Student: The target is holo-[acyl-carrier-protein] synthase from Roseiflexus castenholzii: MIYTGIDIVAVDRIRRAVERWGDRFIQRIFSTAETALCHGRTESLAARWAAKEAVAKLLGVGLRGIGGAGGVAFHDIEALADAHGRPMVILRGAAQARARELGIDSIRLSLSHDHGLAIAIAIALSSPTPRRRMPW

The starting binder is a nanobody: QVQLQESGGGLVQAGGSLRLSCAASGYISSLILTAWYRQAPGKEREFVAAILGEGIAEYADSVKGRFTISRDNAKNTVYLQMNSLKPEDTAVYYCAAYVLVNGKLNSYWGQGTQVTVSS

Co-folded model of the target and the binder:
């Protein structure tokens, strides 16, 4: 089974959030590792925001804002880099649990930004596995 | 492999309106999103608006509330309705299609259409 998620975000939306809320916004949305990879570049933060949204769509779940119960937190989805500098996804908590339900072992991520637009595409494959019985 | 044709540009007075069209043809089955960019003389190209295949739109802050992007799936055409035009909106407007090819996001561009807003 193939799972996909796509998202776009205007870089200015992220820039305005950083200008208005500063480190409070950054720390609530991005991990320290994600922030370090961005080197202060708003385009890179926007691409990782789009990545979190794209992965949430791929998993068929919503991203909750800050500190809410249920759903998937922004920190449960990290967009980092592998040893070759390629984007990679780390799942935790509810996002990880949802991926296990779907039989997803890994998610491929493509990030781009282009003159003020950030774009993220997430793709995963799963093999059929016995599901838990669904109530209905 | 994707061809884009922009139209609808022209000369308009400040406060007026224009509607740009971007018609897509060719291999469009892997088209992910369509975007409008603009470039004024001596300036860098800048993002204006984008629409995903499902119809979710995003805008640059400078055009929010004045510009609307929309899609007619039957015609494979994306529109940019530009209202309350300002001299600062004067630019060549480019349509771009973003397509997934072999796991990479590629872009295809139209030739551009001139928009001139006189004061």
């Amino acid at each position: 089974m193939i799972y996909t998620g796509i998202d776009i975000v205007a870089v200015d939306r992220i820039r305005r959030a950083v200008e208005r809320w500063g480190d409070r916004f950054i720390q609530r949305i991005f991990s320290t590792a994600e922030t370090a990879l961005c080197h202060g570049r708003t385009e890179s933060l926007a691409a990782r925001w789009a990545a979190k949204e794209a992965v949430a769509k791929l998993l068929g779940v919503g991203l909750r804002g800050i500190g809410g119960a249920g759903g998937v937190a922004f920190h449960d989805i990290e967009a980092l880099a592998d040893a070759h500098g390629r984007p990679m996804v780390i799942l935790r908590g509810a996002a990880q649990a949802r991926a296990r339900e779907l039989g997803i072992d890994s998610i491929r991520l493509s990030l781009s930004h282009d003159h003020g637009l950030a774009i993220a595409i997430a793709i995963a494959l799963s093999s059929p596995t016995p599901r838990r019985r669904m109530p209905w | 492999q994707v061809q884009l044709q922009e139209s609808g540009g022209g000369l308009v007075q400040a406060g007026g309106s224009l509607r740009l069209s971007c018609a897509a043809s060719g291999y469009i089955s892997s088209l992910i999103l369509t975007a409008w960019y603009r470039q004024a003389p001596g300036k860098e190209r800048e993002f204006v608006a984008a629409i995903l295949g499902e119809g979710i739109a995003e805008y640059a802050d400078s055009v929010k509330g004045r510009f609307t992007i929309s899609r007619d799936n039957a015609k494979n055409t994306v529109y940019l309705q530009m209202n309350s035009l300002k001299p600062e909106d004067t630019a060549v407007y480019y349509c771009a299609a973003y397509v997934l090819v072999n796991g990479k996001l590629n872009s295809y561009w139209g030739q551009g259409t001139q928009v001139t807003v006189s004061s």

Where do they meet?

Tutor: The nanobody covers target strands bearing the hydrophobic Ile6, Ile8, Leu117, Ile119 and Ile121. Around them lie the target's more polar Asp7, Asp12, Arg16, Ser110, Asp114 and His115. Numbering runs sequentially along each chain, with no antibody scheme. All structures and outcomes here are computational predictions, not experimental measurements.

Student: Each mutant is compared with the parent, the best design so far. What does L33Y+Y59H do to the starting nanobody?

Tutor: It ranks far worse. In the parent, Leu33 of CDR1 rests against target Ile119, while Tyr59 of CDR2 only grazes target Ala10. The model cannot place the mutant reliably, so there are no new contacts to read, and neither edit can be singled out.

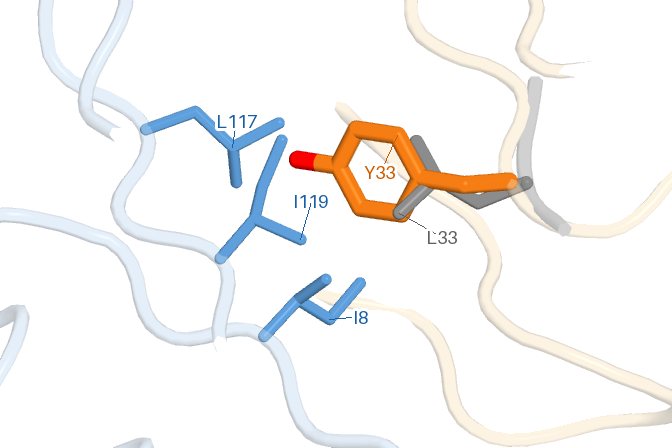
L33Y overlaid on the parent's pose, with the old side chain gray, the new one orange, and target Ile8, Leu117 and Ile119 blue. Throughout, dashed lines are the polar contacts of just the one model drawn; only those that persist from model to model count as bonds in the text.

Student: And L33N+Y59W, at the same positions?

Tutor: Predicted affinity is much lower, again without a dependable pose. A polar asparagine may be a poor neighbor for target Ile119, but both mutants also replace binder Tyr59, which could be the cause instead.

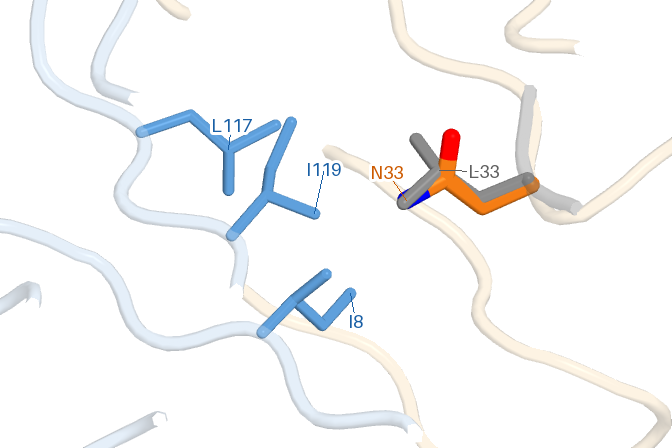
L33N overlaid on the parent's pose, beside target Ile8, Leu117 and Ile119.

Student: How does I32V+Y98W fare?

Tutor: It is computed to be unfavorable. In CDR1, valine keeps isoleucine's contact with target Ile6. In CDR3, tryptophan still lies against target Ile119 but lacks tyrosine's hydrogen bond to target Asp114. Framework Arg45 also trades packing against target His115 for a salt bridge with Asp114. The missing hydrogen bond is a plausible cost, though the pair does not isolate it.

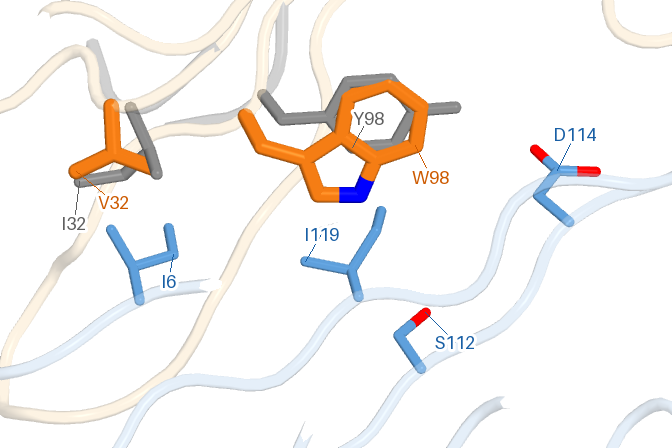
I32V+Y98W with target Ile6, Ser112, Asp114 and Ile119.

Student: What about the charge reversal E58R?

Tutor: It ranks about the same, so the parent stays. Glu58 in CDR2 touches target Ile8, Val9 and Ala10 and hydrogen-bonds to the Ala10 backbone. Arginine keeps the Ile8 contact, bonds to that residue's backbone and forms a salt bridge with target Asp7. The two sets of interactions seem to be of similar worth.

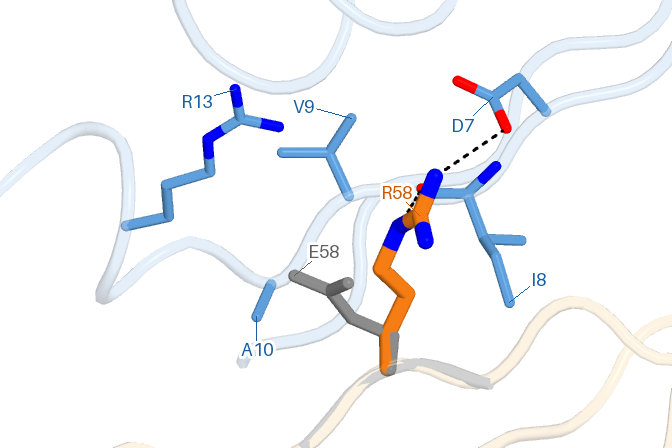
E58R with target Asp7, Ile8, Val9, Ala10 and Arg13.

Student: What happens with Y98F?

Tutor: It is predicted to weaken binding greatly, and no trustworthy pose emerges. Phenylalanine retains the ring that meets target Ile119 in the parent and lacks only the hydroxyl that bonds to target Asp114. Together with the tryptophan mutant, this suggests that the hydroxyl matters in this parent.

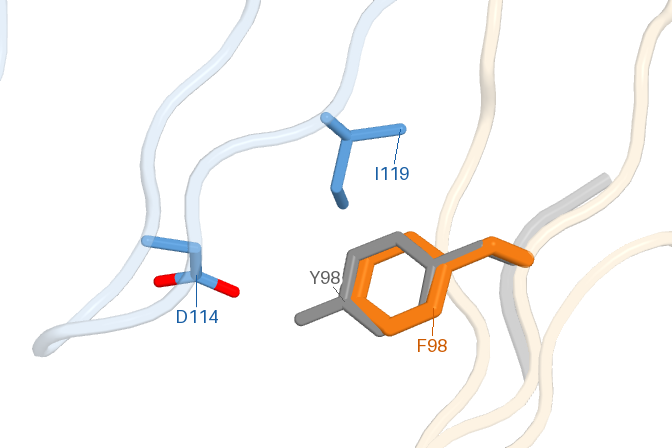
Y98F overlaid on the parent's pose, beside target Asp114 and Ile119.

Student: And E58F+L105T?

Tutor: By the model, this mutant is far less likely to bind, and its placement is uncertain. Phenylalanine cannot make glutamate's side-chain hydrogen bond to target Ala10. Threonine offers less nonpolar surface than CDR3 Leu105, which covers target Ile119 and Ile121. Either change could be responsible.

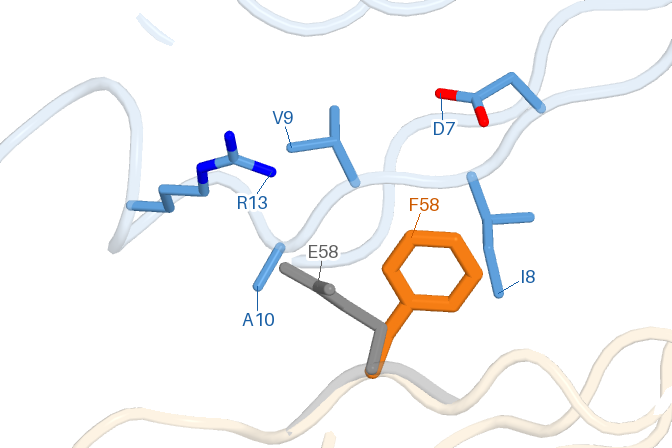
E58F overlaid on the parent's pose, near target Asp7, Ile8, Val9 and Ala10.

Student: How does A50F+L52Y compare?

Tutor: It ranks much worse. In the parent's CDR2, Ala50 sits against target Leu117 and Leu52 against target Ile8. Two aromatic rings may overfill that space, although the model gives no firm pose in which to check.

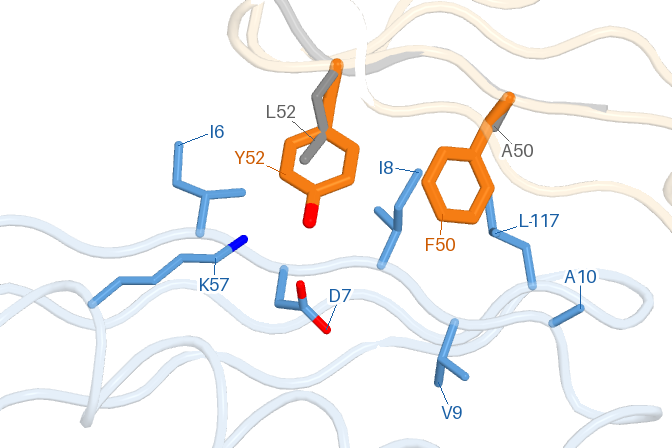
A50F+L52Y overlaid on the parent's pose, near target Ile6, Ile8, Lys57 and Leu117.

Student: What does I56V+L105Y do?

Tutor: The pair is computed to be strongly unfavorable. Valine in CDR2 gives up isoleucine's faint contacts with target Ile8 and Lys57. Tyrosine keeps leucine's target partners, Ile119 and Ile121, adds Leu111 and Ser112, and hydrogen-bonds to the Ser110 backbone. Framework Asp61 stops packing against target Asp12. These contacts do not readily explain so large a drop, and they show that a residue can touch more of the target without improving the design.

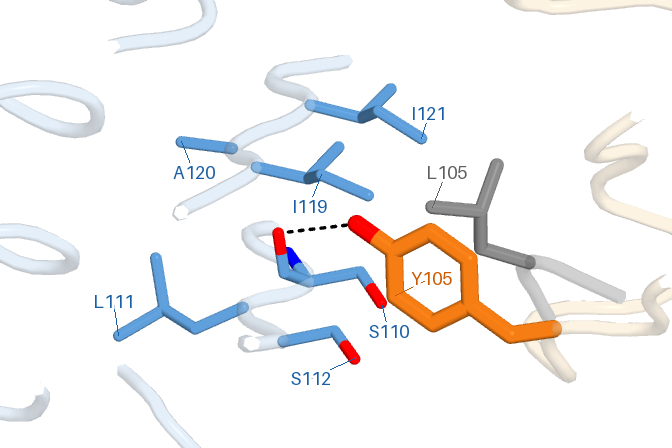
L105Y with target Ser110, Leu111, Ser112, Ile119 and Ile121.

Student: And I56T+N106K?

Tutor: Predicted affinity is lower. The nanobody adopts a different pose, in which its Thr56 hydrogen-bonds to target Thr4 instead of brushing Ile8 and Lys57. CDR3 position 106 has no persistent target contact before or after. With the whole pose changed, the cost is hard to assign.

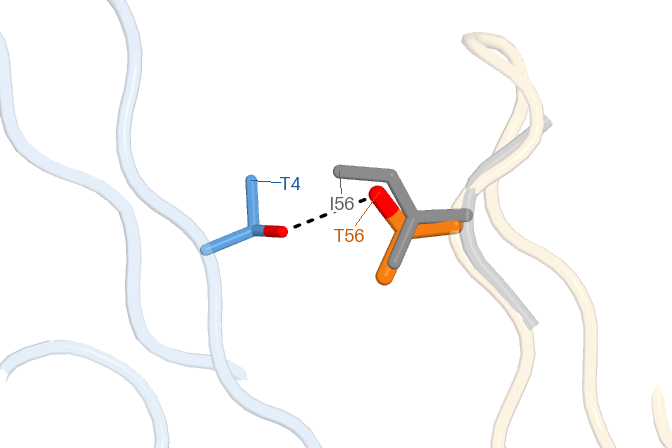
I56T near target Thr4, with the parent overlaid on the mutant's pose.

Student: What does A50F do by itself?

Tutor: It ranks far worse, with no reliable placement. So this edit is enough to do harm without L52Y. The likely reason is that binder Ala50 lies too close to target Leu117 to leave room for a ring.

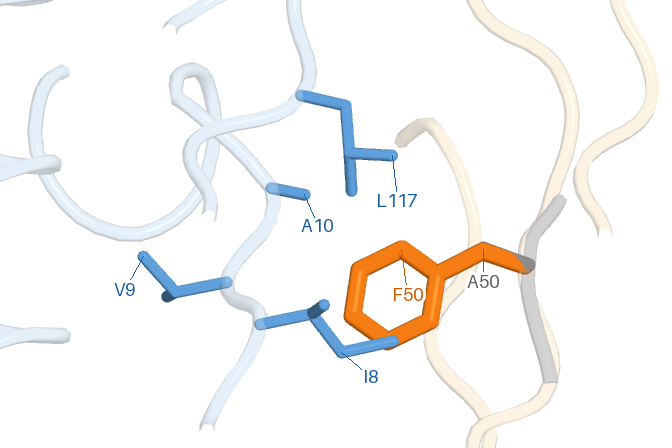
A50F overlaid on the parent's pose, near target Ile8, Val9, Ala10 and Leu117.

Student: How about G103N?

Tutor: The model makes it much less likely to bind. Gly103 in CDR3 skims target Ser110. Asparagine adds only glancing contacts with target Arg86 and Pro87, while binder Asp61 loses its packing against target Asp12. An amide without a good partner might be costly, but the contacts leave the size of the effect unexplained.

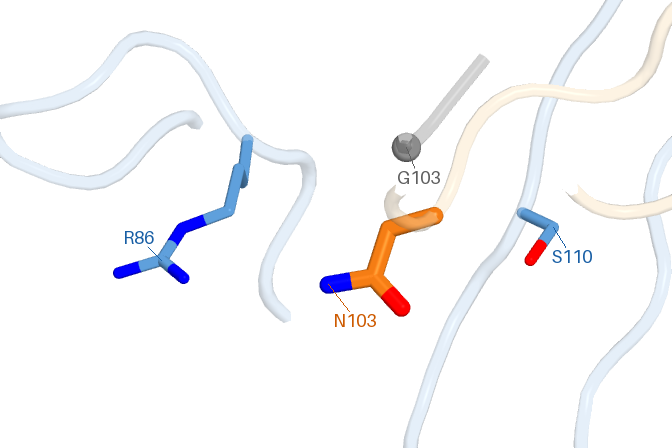
G103N near target Arg86 and Ser110, with the parent overlaid on the mutant's pose.

Student: And A50W+E58L?

Tutor: These edits are predicted to weaken binding sharply, and the pose is unresolved. Tryptophan is even larger than phenylalanine, which fits the idea of crowding at target Leu117. Leucine also cannot make glutamate's hydrogen bond to target Ala10, but its share of the effect is unknown.

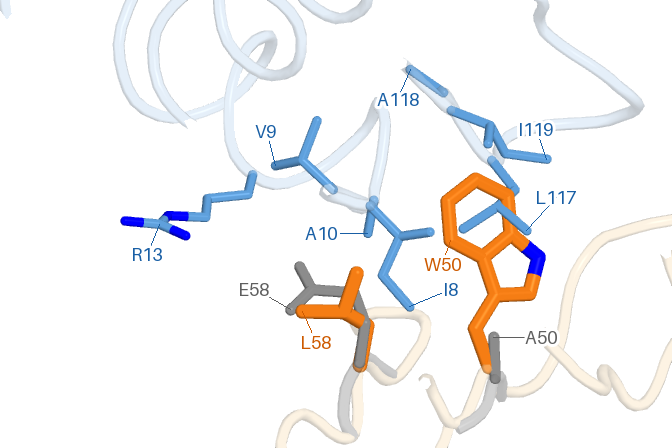
A50W+E58L overlaid on the parent's pose, near target Ile8, Ala10, Arg13 and Leu117.

Student: What comes of L31I?

Tutor: It ranks better and becomes the parent. Neither leucine nor isoleucine at this CDR1 position holds a lasting contact with the target. Elsewhere, binder Tyr37 and Asp61 lose packing against target Asp114 and Asp12, respectively, so the contacts do not explain the gain. Isoleucine branches nearer the backbone and might alter the loop's shape, but that is conjecture.

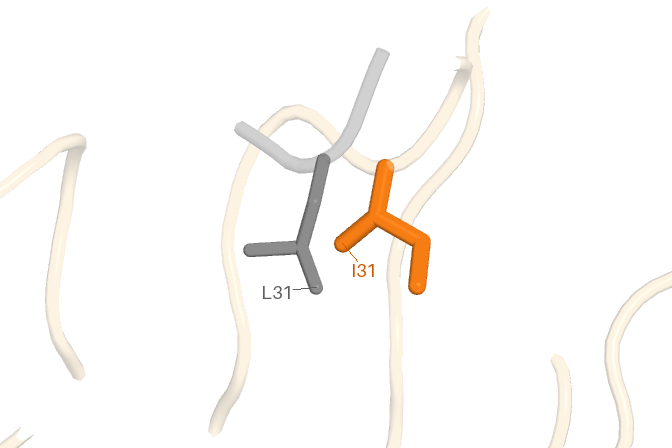
L31I, with no target residue near enough to be drawn.

Student: On that parent, what does L33A+I56K do?

Tutor: Predicted affinity is higher, and both edits are carried forward. Binder Ile56 only grazes target Lys57, whereas lysine forms a salt bridge with target Asp7 and a hydrogen bond to the Ile8 backbone, despite approaching the positive target Arg13. Binder Ala33 replaces leucine's packing against target Ile119 with light touches there and at Ile8.

Binder Tyr37 and Asp61 regain their packing, and Asp61 adds a backbone hydrogen bond to target Asp12. Binder Tyr98 loses its bond to target Asp114, so a design can improve without that bond. The salt bridge is an appealing explanation, but the smaller alanine may also contribute.

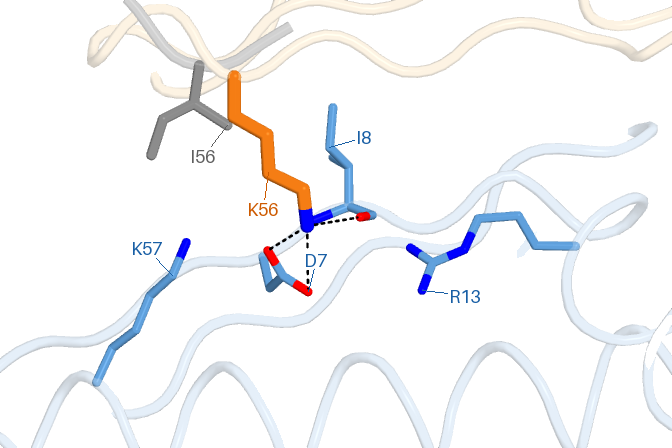
I56K with target Asp7, Ile8, Arg13 and Lys57.

Student: How does E58A+G103M fare?

Tutor: It is computed to be favorable and becomes the parent. Alanine keeps the contact with target Ile8 but gives up Val9, the Ala10 hydrogen bond and a salt bridge that glutamate makes to target Arg13 in the preceding design. Where glycine merely skims target Ser110 and Ile123, methionine lies along target Arg108 and Leu109, and its backbone bonds to Ser110.

Binder Ile32 now reaches target Ile119, and binder Tyr98 recovers its bond to Asp114. Binder Lys56 loses both its bond to target Ile8 and its closeness to Arg13, while binder Leu100 leaves target Ile123. Methionine's packing may outweigh the losses, though neither edit is tested alone.

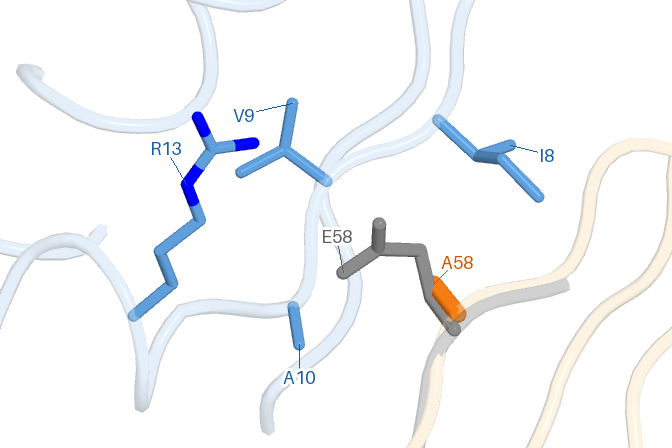
E58A with target Ile8, Val9, Ala10 and Arg13.

Student: And A58S+M103I?

Tutor: That mutant ranks worse, so the parent keeps Ala58 and Met103. Serine touches target Ile8 just as alanine does. Isoleucine retains target Arg108 and reaches Ile123, but loses Leu109 and the backbone bond to Ser110. Binder Leu105 gains contact with target Ile121. An unbranched, flexible methionine may fit this strand better, although serine's polarity beside Ile8 could also count.

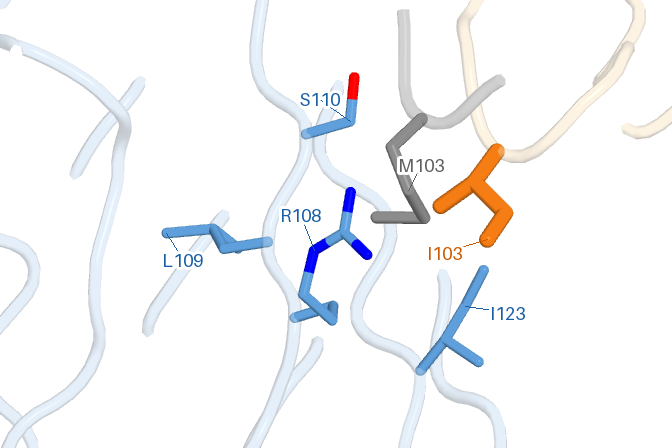
M103I with target Arg108, Leu109, Ser110 and Ile123.

Student: Which design ranks best overall?

Tutor: The one carrying L31I+L33A+I56K+E58A+G103M, which ranks far better than the start and has a confidently predicted interface. Its sequence is: QVQLQESGGGLVQAGGSLRLSCAASGYISSIIATAWYRQAPGKEREFVAAILGEGKAAYADSVKGRFTISRDNAKNTVYLQMNSLKPEDTAVYYCAAYVLVNMKLNSYWGQGTQVTVSS

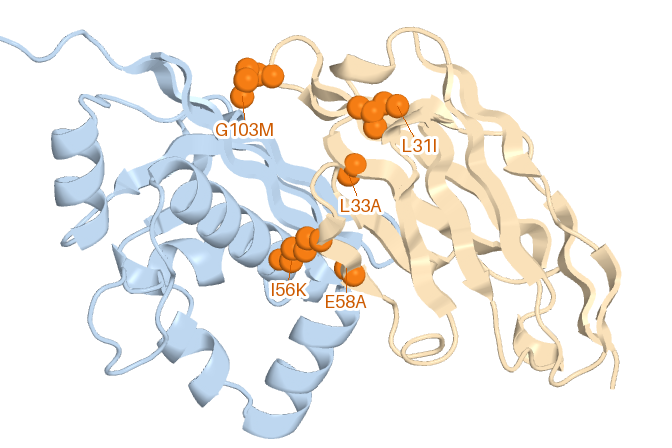
The whole final complex, with the target pale blue, the binder pale orange and the side chains that differ from the start as orange spheres.

Student: What does this target want from a binder?

Tutor: The predictions favor a close hydrophobic fit over its strands. Binder Ile32, Leu52, Leu100 and Leu105 cover the target's isoleucines, while binder Phe47 and the small Ala50 meet target Leu117. Polar partners surround that patch: binder Tyr37, Arg45 and Tyr98 engage target Asp114, and binder Glu54, Lys56 and Asp61 pair with target Lys57, Asp7 and Arg16, respectively. Several of these positions are never varied, so their roles rest on the modelled structure alone.

In single edits, the predictions favor isoleucine at binder position 31, alanine over phenylalanine at 50, and tyrosine with its hydroxyl at 98. Ala33 with Lys56, and Ala58 with the long, nonpolar Met103, are favored as pairs. The predictions argue against aromatic bulk at 50, removing the hydroxyl at 98 and asparagine at 103. Replacing binder Tyr59 or Leu105 also calls for caution, though that evidence comes only from paired edits.